The target is a bacterial protein annotated as a predicted enzyme related to lactoylglutathione lyase.

Target sequence: MSDVKPIPEGYPVVSPALAIDGAAQAIDFYKRVFGAAERFRMPGPEGTIAHCELLFGDSVVMIGDPAPEMGFRDPKSVGGTPVNLYTYVEDADAAHAAALAAGARELQAPETQFYGDRTAAFEDPWGHRWTVSTHVEEVSPEEMEKRMAQLG

Starting binder sequence: GEAEYRRKLKATVDELRGGAAEAAIAEFLKKNGYSDEKIDFVIKSLRRMPSGILFWIIYVLASYLAAEGEEKEKGRKAMIEFVNEFADFAERMQ

Co-folded model of the target and the binder:
């Protein structure tokens, strides 16, 4: 009889794992831009990061330097990534500006969407793509219908 | 050189993922002065943690096993550091 929980405490059922050439610098970037909290990091060979867990609120983002022999390759080594990572932040404008100041490439300038989110998007210096959002207006289903009808 | 190291690293990773990981980790720890009690804690904790952590300890151990000369000593230190950080994390999660 096993005492092992199938879904360990402290882990959501889905967590992205990001391969990043230069993971230590990227971790600092994510802390600054997203306010992520580092739970722990484990070193790898030659000063690399083997595994780091950043807390985005109750979510976990796993980060490590590439391990090609294990099939863990970063976006630049494979020519891009098909994944966009969406995260809510306290201030999407501030997070976006901080990301650009730290070398990110703008994909979408900040814009308030009809559904009440202020959104912006960027590609970070290591090739991962992010959309940052701040919920700035509660839009009732009724008001949503009105806005959609006025678009049409 | 580098090409030979990469081939050996890949072969070692494959062997460890094929079922040799726990025995190899235990052997490494015993050789490096860890008590049987500590070794048992580490192994049991790895079984309870996400598979991602096992993925990485396998990679770090394989890097050590495949290395030679000065790089092997660096690999040994990296593996010890990894285990100590993991054990500290595992204790906090109890």
């Amino acid at each position: 009889m096993s005492d092992v929980k199938p879904i360990p405490e402290g882990y959501p059922v889905v967590s992205p794992a990001l391969a990043i050439d230069g993971a230590a610098q990227a971790i600092d970037f994510y802390k600054r831009v997203f306010g992520a909290a580092e739970r722990f990091r484990m070193p790898g060979p030659e000063g690399t990061i083997a595994h780091c867990e950043l807390l985005f609120g109750d979510s976990v983002v796993m980060i490590g330097d590439p391990a090609p022999e294990m099939g863990f390759r970063d976006p630049k080594s494979v020519g891009g990534t098909p994944v966009n990572l969406y995260t809510y932040v306290e201030d999407a404008d501030a997070a976006h500006a901080a990301a650009l100041a730290a070398g990110a490439r703008e994909l979408q300038a900040p814009e308030t969407q009809f559904y009440g989110d202020r959104t912006a998007a960027f590609e970070d210096p290591w090739g991962h793509r992010w959309t940052v959002s701040t919920h700035v207006e509660e839009v009732s289903p009724e008001e949503m219908e009105k806005r959609m009808a006025q678009l049409g | 050189g580098e090409a030979e190291y990469r081939r050996k690293l890949k072969a070692t990773v494959d062997e460890l993922r094929g079922g040799a990981a726990e025995a190899a980790i235990a052997e490494f720890l015993k050789k490096n002065g860890y008590s049987d009690e500590k070794i048992d804690f580490v192994i049991k904790s790895l079984r309870r943690m996400p598979s991602g952590i096992l993925f990485w300890i396998i990679y770090v151990l394989a890097s050590y096993l495949a290395a030679e000369g000065e790089e092997k000593e660096k690999g040994r230190k990296a593996m010890i550091e990894f285990v100590n950080e993991f054990a500290d994390f595992a204790e906090r999660m109890q």

Every structure and every verdict on binding here is a computed prediction, not a measurement.

Round 1. For predicted binding, is tyrosine in place of the binder's Phe55 an upgrade or a downgrade?

Prediction: Neither; a sideways move. Phe55, in helix 4, rests against the target's Met70 and Phe72, while tyrosine keeps only Met70. The binder's Ile53 also leaves target Met42, and its Tyr59 loses a hydrogen bond to target Glu69. These losses appear to cost little, and the starting design remains the parent, the best design so far, on which the next change is made.

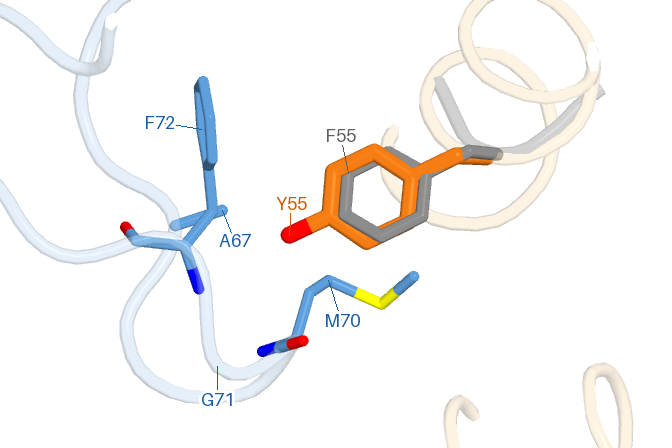
Tyrosine (orange) in place of the binder's Phe55 (gray), with target residues Ala67, Met70, Gly71 and Phe72 in blue. In every panel, a dashed line is a polar contact in that particular model; the text follows the consensus of the predictions, so the two can differ.

Round 2. With phenylalanine in place of the binder's Arg17, would you expect stronger or weaker binding?

Prediction: Neither; comparable to before. Both side chains lie against the target's Met70 from helix 1, so a ring can apparently stand in for arginine's hydrocarbon stem. The binder's Phe55 slips off target Phe72 without evident cost. Arg17 stays.

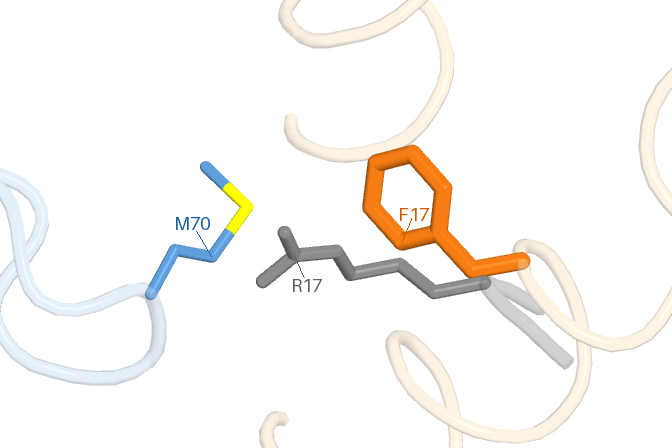
Phenylalanine in place of the binder's Arg17, beside target Met70.

Round 3. What does alanine in place of the binder's Phe82 do to the modelled interaction?

Prediction: It tightens the interaction greatly. Phe82, in helix 5, touches Met42 and Ala50 on the target's strands, whereas alanine reaches only Met42. Its neighbours rearrange: the binder's Trp56 and Ile57 gain contact with Met42, Ile53 moves from there to target Phe40, and Phe86 leaves Met42. The binder's Phe55 also loses target Phe72. A likely reading is that the bulky ring keeps helix 4 from settling against the strands. Ala82 is carried forward.

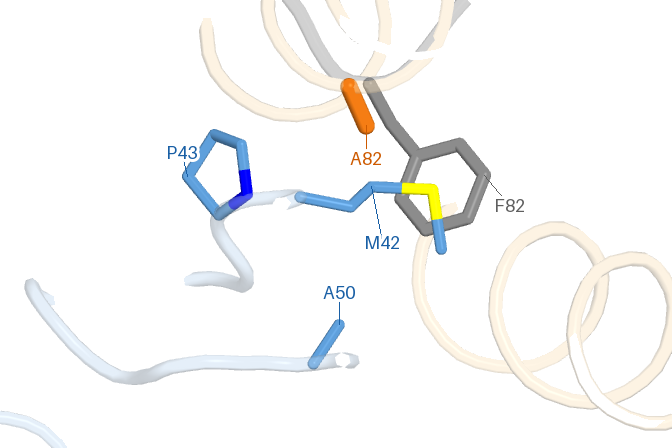
Alanine in place of the binder's Phe82, with target Met42, Pro43 and Ala50.

Round 4. Does aspartate in place of the binder's Glu71 bring stronger predicted binding than the parent's?

Prediction: No; binding about matches the parent's. This helix 5 position lies near Glu46 in a target loop. Aspartate is shorter but still negative, so the like charges remain close together. The parent keeps Glu71.

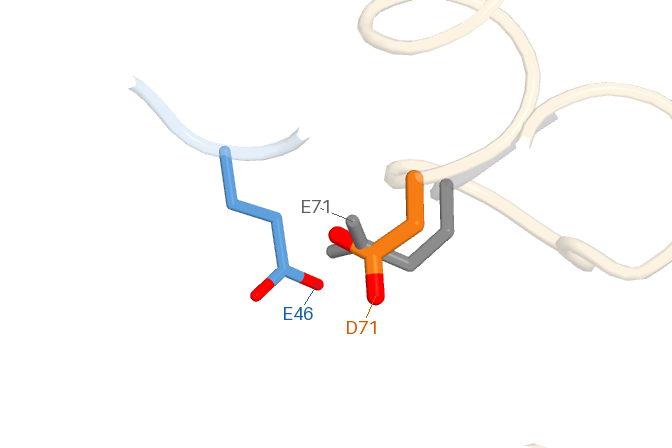
Aspartate in place of the binder's Glu71, near target Glu46.

Round 5. Do proline in place of the binder's Arg48 and valine in place of its Ala82 strengthen its modelled hold on the target?

Prediction: No, binding gets much weaker. Arg48, in helix 3, only grazes the target's Pro8, and proline grazes both Pro8 and Val4. Valine keeps alanine's contact with target Met42, but the binder's Trp56, Ser63 and Phe86 lose target Met42, Pro45 and Phe40, respectively. Branched valine may crowd a tight spot, or proline may distort its helix; the two effects cannot be separated here. Neither change is kept.

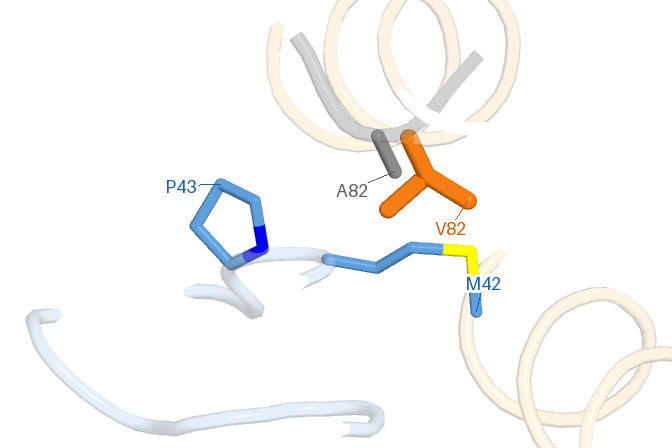
Valine in place of the binder's Ala82, with target Met42 and Pro43.

Round 6. How would you rate isoleucine in place of the binder's Arg17 for predicted binding?

Prediction: Neutral, most likely. In this parent, Arg17 merely brushes the target's Met70, and isoleucine does the same. The more hydrophobic side chain finds no extra packing, and Arg17 remains.

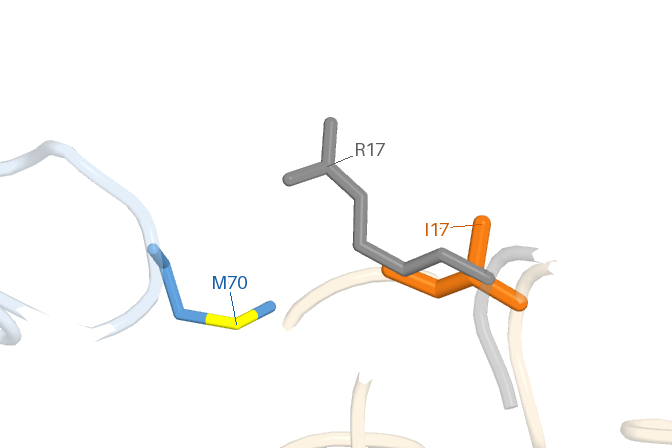
Isoleucine in place of the binder's Arg17, beside target Met70.

Round 7. For predicted binding, is glutamine in place of the binder's Glu81 an upgrade or a downgrade?

Prediction: Neither; a sideways move. Both residues sit against the target's Pro43 from helix 5. They are similar in shape, and the charge seems to matter little beside an uncharged proline ring. The parent is unchanged.

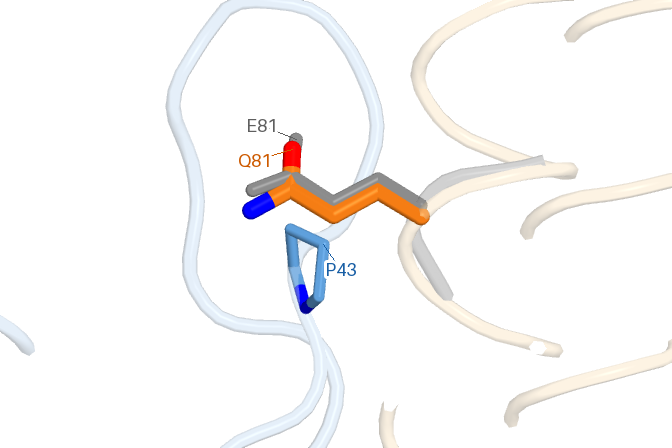
Glutamine in place of the binder's Glu81, beside target Pro43.

Round 8. With glutamate in place of the binder's Gly52, would you expect stronger or weaker binding?

Prediction: Much stronger. Gly52, in helix 4, has no lasting contact with the target. Glutamate lightly touches Ala17, His51 and Met62 on the target's strands, while the binder's Trp56 loses target Met42. Such faint contacts do not explain so large a gain. Glutamate may partly fill an empty space, or steady the helix better than flexible glycine does. Glu52 joins Ala82 in the parent.

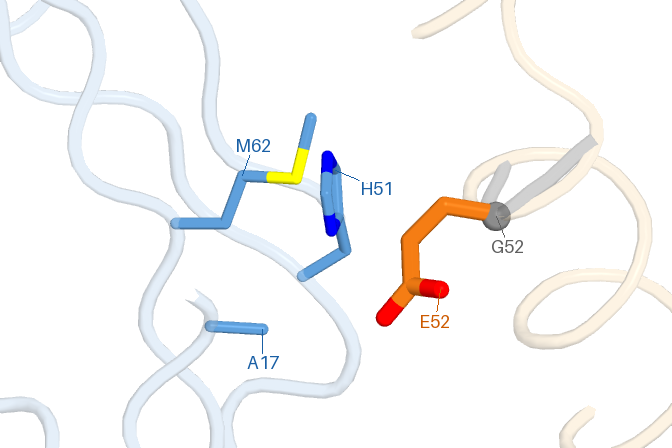
Glutamate in place of the binder's Gly52, with target Ala17, His51 and Met62.

Round 9. What does histidine in place of the binder's Glu81 do to the modelled interaction?

Prediction: Nothing notable; the interaction holds. Histidine keeps the contact with target Pro43, and the binder's Lys10 picks up target Met70. An acid, an amide and a ring fare alike at position 81, which suggests a tolerant site. Glu81 stays.

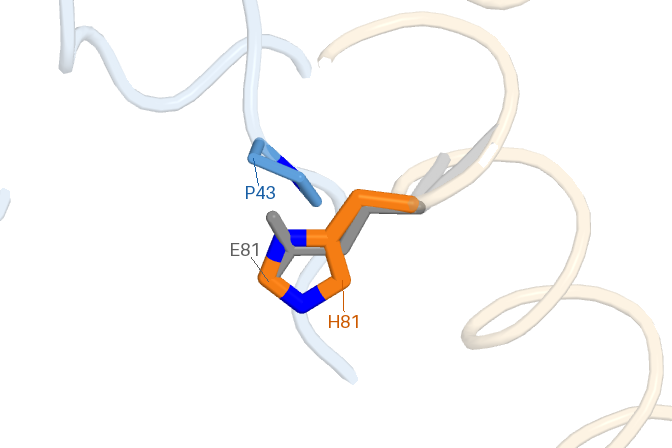
Histidine in place of the binder's Glu81, beside target Pro43.

Round 10. Does phenylalanine in place of the binder's Pro50 bring stronger predicted binding than the parent's?

Prediction: No, binding weakens. Pro50 sits in a binder loop against the target's loop residues Pro8 and Tyr11. Phenylalanine keeps Tyr11 but trades Pro8 for target Met62. Meanwhile, the binder's Lys10 shifts from target Glu69 to Met70, and its Trp56 regains target Met42. Compact, rigid proline may shape this loop in a way that the larger residue cannot. Pro50 is retained.

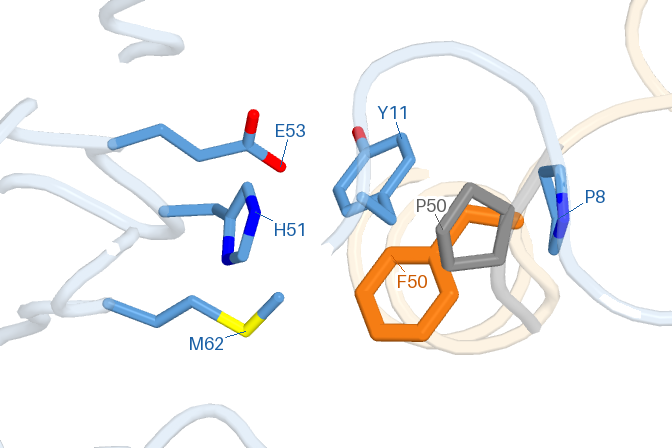
Phenylalanine in place of the binder's Pro50, with target Pro8, Tyr11, His51, Glu53 and Met62.

Round 11. Do methionine in place of the binder's Phe55 and glutamate in place of its Ser63 strengthen its modelled hold on the target?

Prediction: No, binding gets weaker. Both helix 4 positions keep their partners: residue 55 skims target Met70, and residue 63 rests on target Pro45. The binder's Lys74 gains a salt bridge to target Glu46 and its Ala78 meets Pro45, but its Tyr59 loses Pro45 and its Ala82 loses target Pro43. The lost packing may outweigh the gains, though neither change can be singled out. Both are dropped.

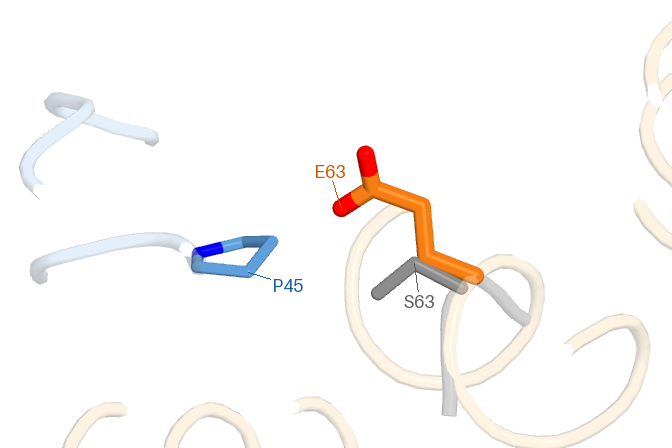
Glutamate in place of the binder's Ser63, beside target Pro45.

Round 12. How would you rate methionine in place of the binder's Arg6 for predicted binding?

Prediction: Neutral, most likely. Arg6, in helix 1, forms a salt bridge with the target's Glu69, which methionine hardly reaches. The binder's Lys10 moves from target Glu69 to Met70. The bridge seems to add little, as is common where water competes for charged groups. Arg6 stays.

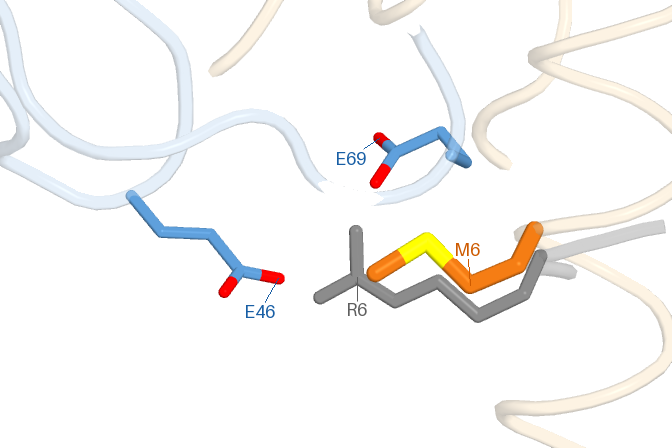
Methionine in place of the binder's Arg6, with target Glu46 and Glu69.

Round 13. For predicted binding, is tyrosine in place of the binder's Leu9 an upgrade or a downgrade?

Prediction: A downgrade. Leu9, in helix 1, fits against the target's Glu69, whereas tyrosine makes only glancing contact with Glu69 and target Pro45. The binder's Ala82 also loses target Pro43. The larger ring may fit poorly enough to disturb packing beyond its own helix. The parent keeps Leu9.

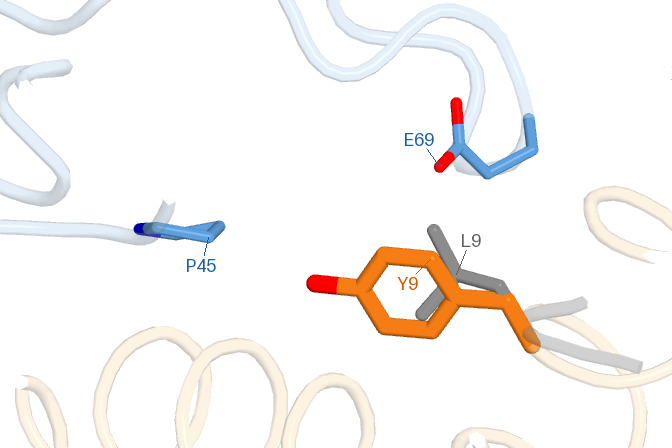
Tyrosine in place of the binder's Leu9, with target Pro45 and Glu69.

Round 14. With phenylalanine in place of the binder's Ala82, would you expect stronger or weaker binding?

Prediction: Much weaker. The ring keeps alanine's contacts with target Met42 and Pro43 and adds Ala50. The binder's Arg17, Glu52 and Phe86 also settle against target Met70, His51 and Met42, respectively. Yet its Ile53 and Phe86 lose target Phe40, and its Ile57 loses Met42. This mirrors round 3 and supports the idea that bulk here displaces more useful packing, even while it makes new contacts. Ala82 remains.

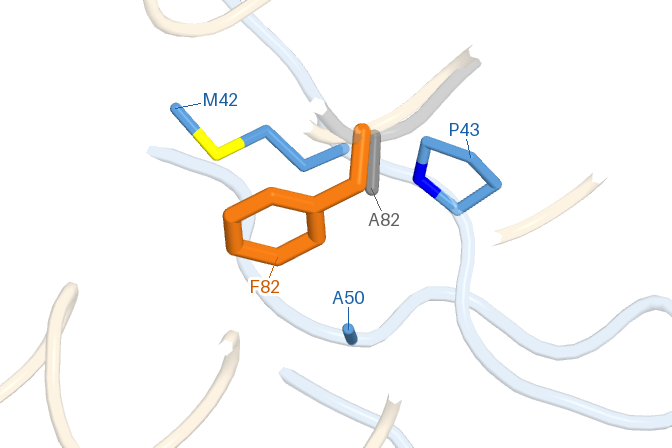
Phenylalanine in place of the binder's Ala82, with target Met42, Pro43 and Ala50.

Round 15. What does glutamate in place of the binder's Arg6 do to the modelled interaction?

Prediction: Nothing notable; the interaction holds. The salt bridge to target Glu69 disappears, and the binder's Lys10 again moves from Glu69 to target Met70. The new glutamate makes no consistent contact, which may be why reversing the charge is tolerated. The parent keeps Arg6.

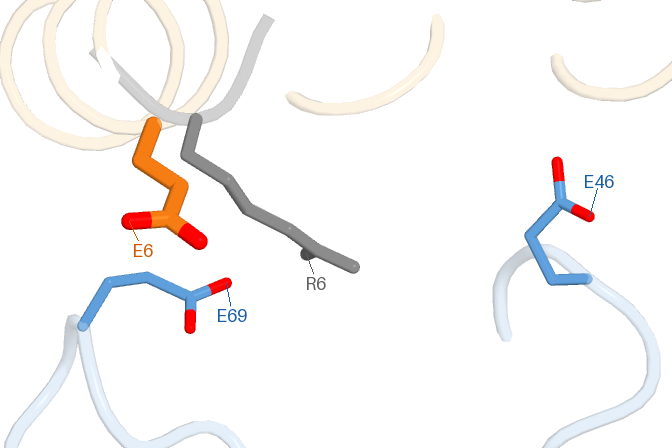
Glutamate in place of the binder's Arg6, with target Glu46 and Glu69.

Round 16. Does valine in place of the binder's Ile57 bring stronger predicted binding than the parent's?

Prediction: No; binding about matches the parent's. Valine is one carbon smaller but still reaches the target's Met42 from helix 4, and the binder's Lys10 adds a contact with target Met70. Either branched hydrophobic residue seems adequate. Ile57 stays.

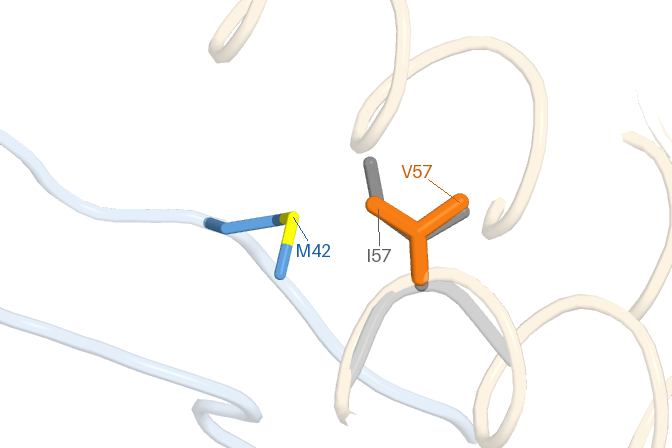
Valine in place of the binder's Ile57, beside target Met42.

Round 17. Do asparagine in place of the binder's Phe55 and alanine in place of its Trp56 strengthen its modelled hold on the target?

Prediction: Yes, they strengthen binding. In helix 4, Trp56 spans the target's Ala50, His51, Ala67, Met70 and Phe72, and alanine keeps only Ala50. Asparagine, however, sits against Met70, which Phe55 only skims. The binder's Arg17 now lies along Met70 too and hydrogen-bonds to its backbone. Elsewhere, the binder's Pro50 trades target Pro8 for Met62, while its Tyr59 and Ala82 lose target Pro45 and Met42, respectively. Removing two large aromatic side chains may let the binder close in around Met70, but the credit belongs to the pair. Both changes are carried forward.

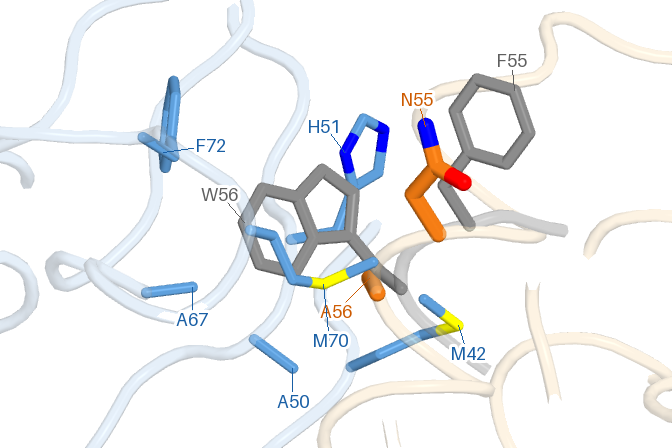
Alanine in place of the binder's Trp56 and asparagine in place of its Phe55, with target Met42, Ala50, His51, Ala67, Met70 and Phe72.

The best design overall differs from the start by Glu52, Asn55, Ala56 and Ala82. It is predicted to bind far better than the start, and its interface is modelled with confidence.

Final binder sequence: GEAEYRRKLKATVDELRGGAAEAAIAEFLKKNGYSDEKIDFVIKSLRRMPSEILNAIIYVLASYLAAEGEEKEKGRKAMIEAVNEFADFAERMQ

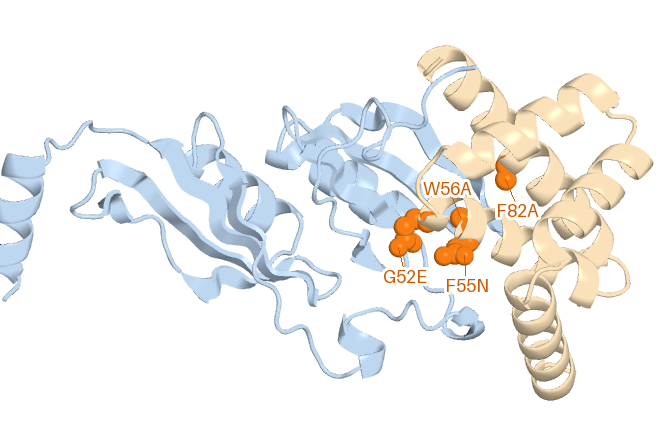
The whole final complex, with the target in pale blue, the binder in pale orange and the side chains that differ from the start as orange spheres.

The predictions favor a binder that covers two main patches without crowding either. On the target's strands, Phe40 and Met42 take hydrophobic side chains, supplied by the binder's Ile53, Ile57, Phe86 and Phe89. Beside these, binder position 82 does far better as small alanine than as phenylalanine. Near target Met62, glutamate is strongly preferred to glycine at binder position 52, and proline suits position 50, against target Tyr11.

The second patch, the target's helical Glu69 and Met70, is surrounded by the binder's Leu9, Lys10, Val13, Ile58 and Tyr59, with hydrogen bonds from Tyr59 and Arg17. Here the predictions favor leucine over tyrosine at binder position 9, and the smaller Asn55 and Ala56, taken together, over the aromatic pair. Binder positions 6, 17, 57, 71 and 81 tolerate the changes tried, although position 17 is varied only in parents that lack its hydrogen bond.

The predictions argue against phenylalanine at binder positions 50 and 82, tyrosine at 9 and glycine at 52. They also disfavor Pro48 with Val82 and Met55 with Glu63, each judged only as a pair. Against this target, a side chain that leaves its neighbours room to pack can be worth more than one that touches more of the surface itself.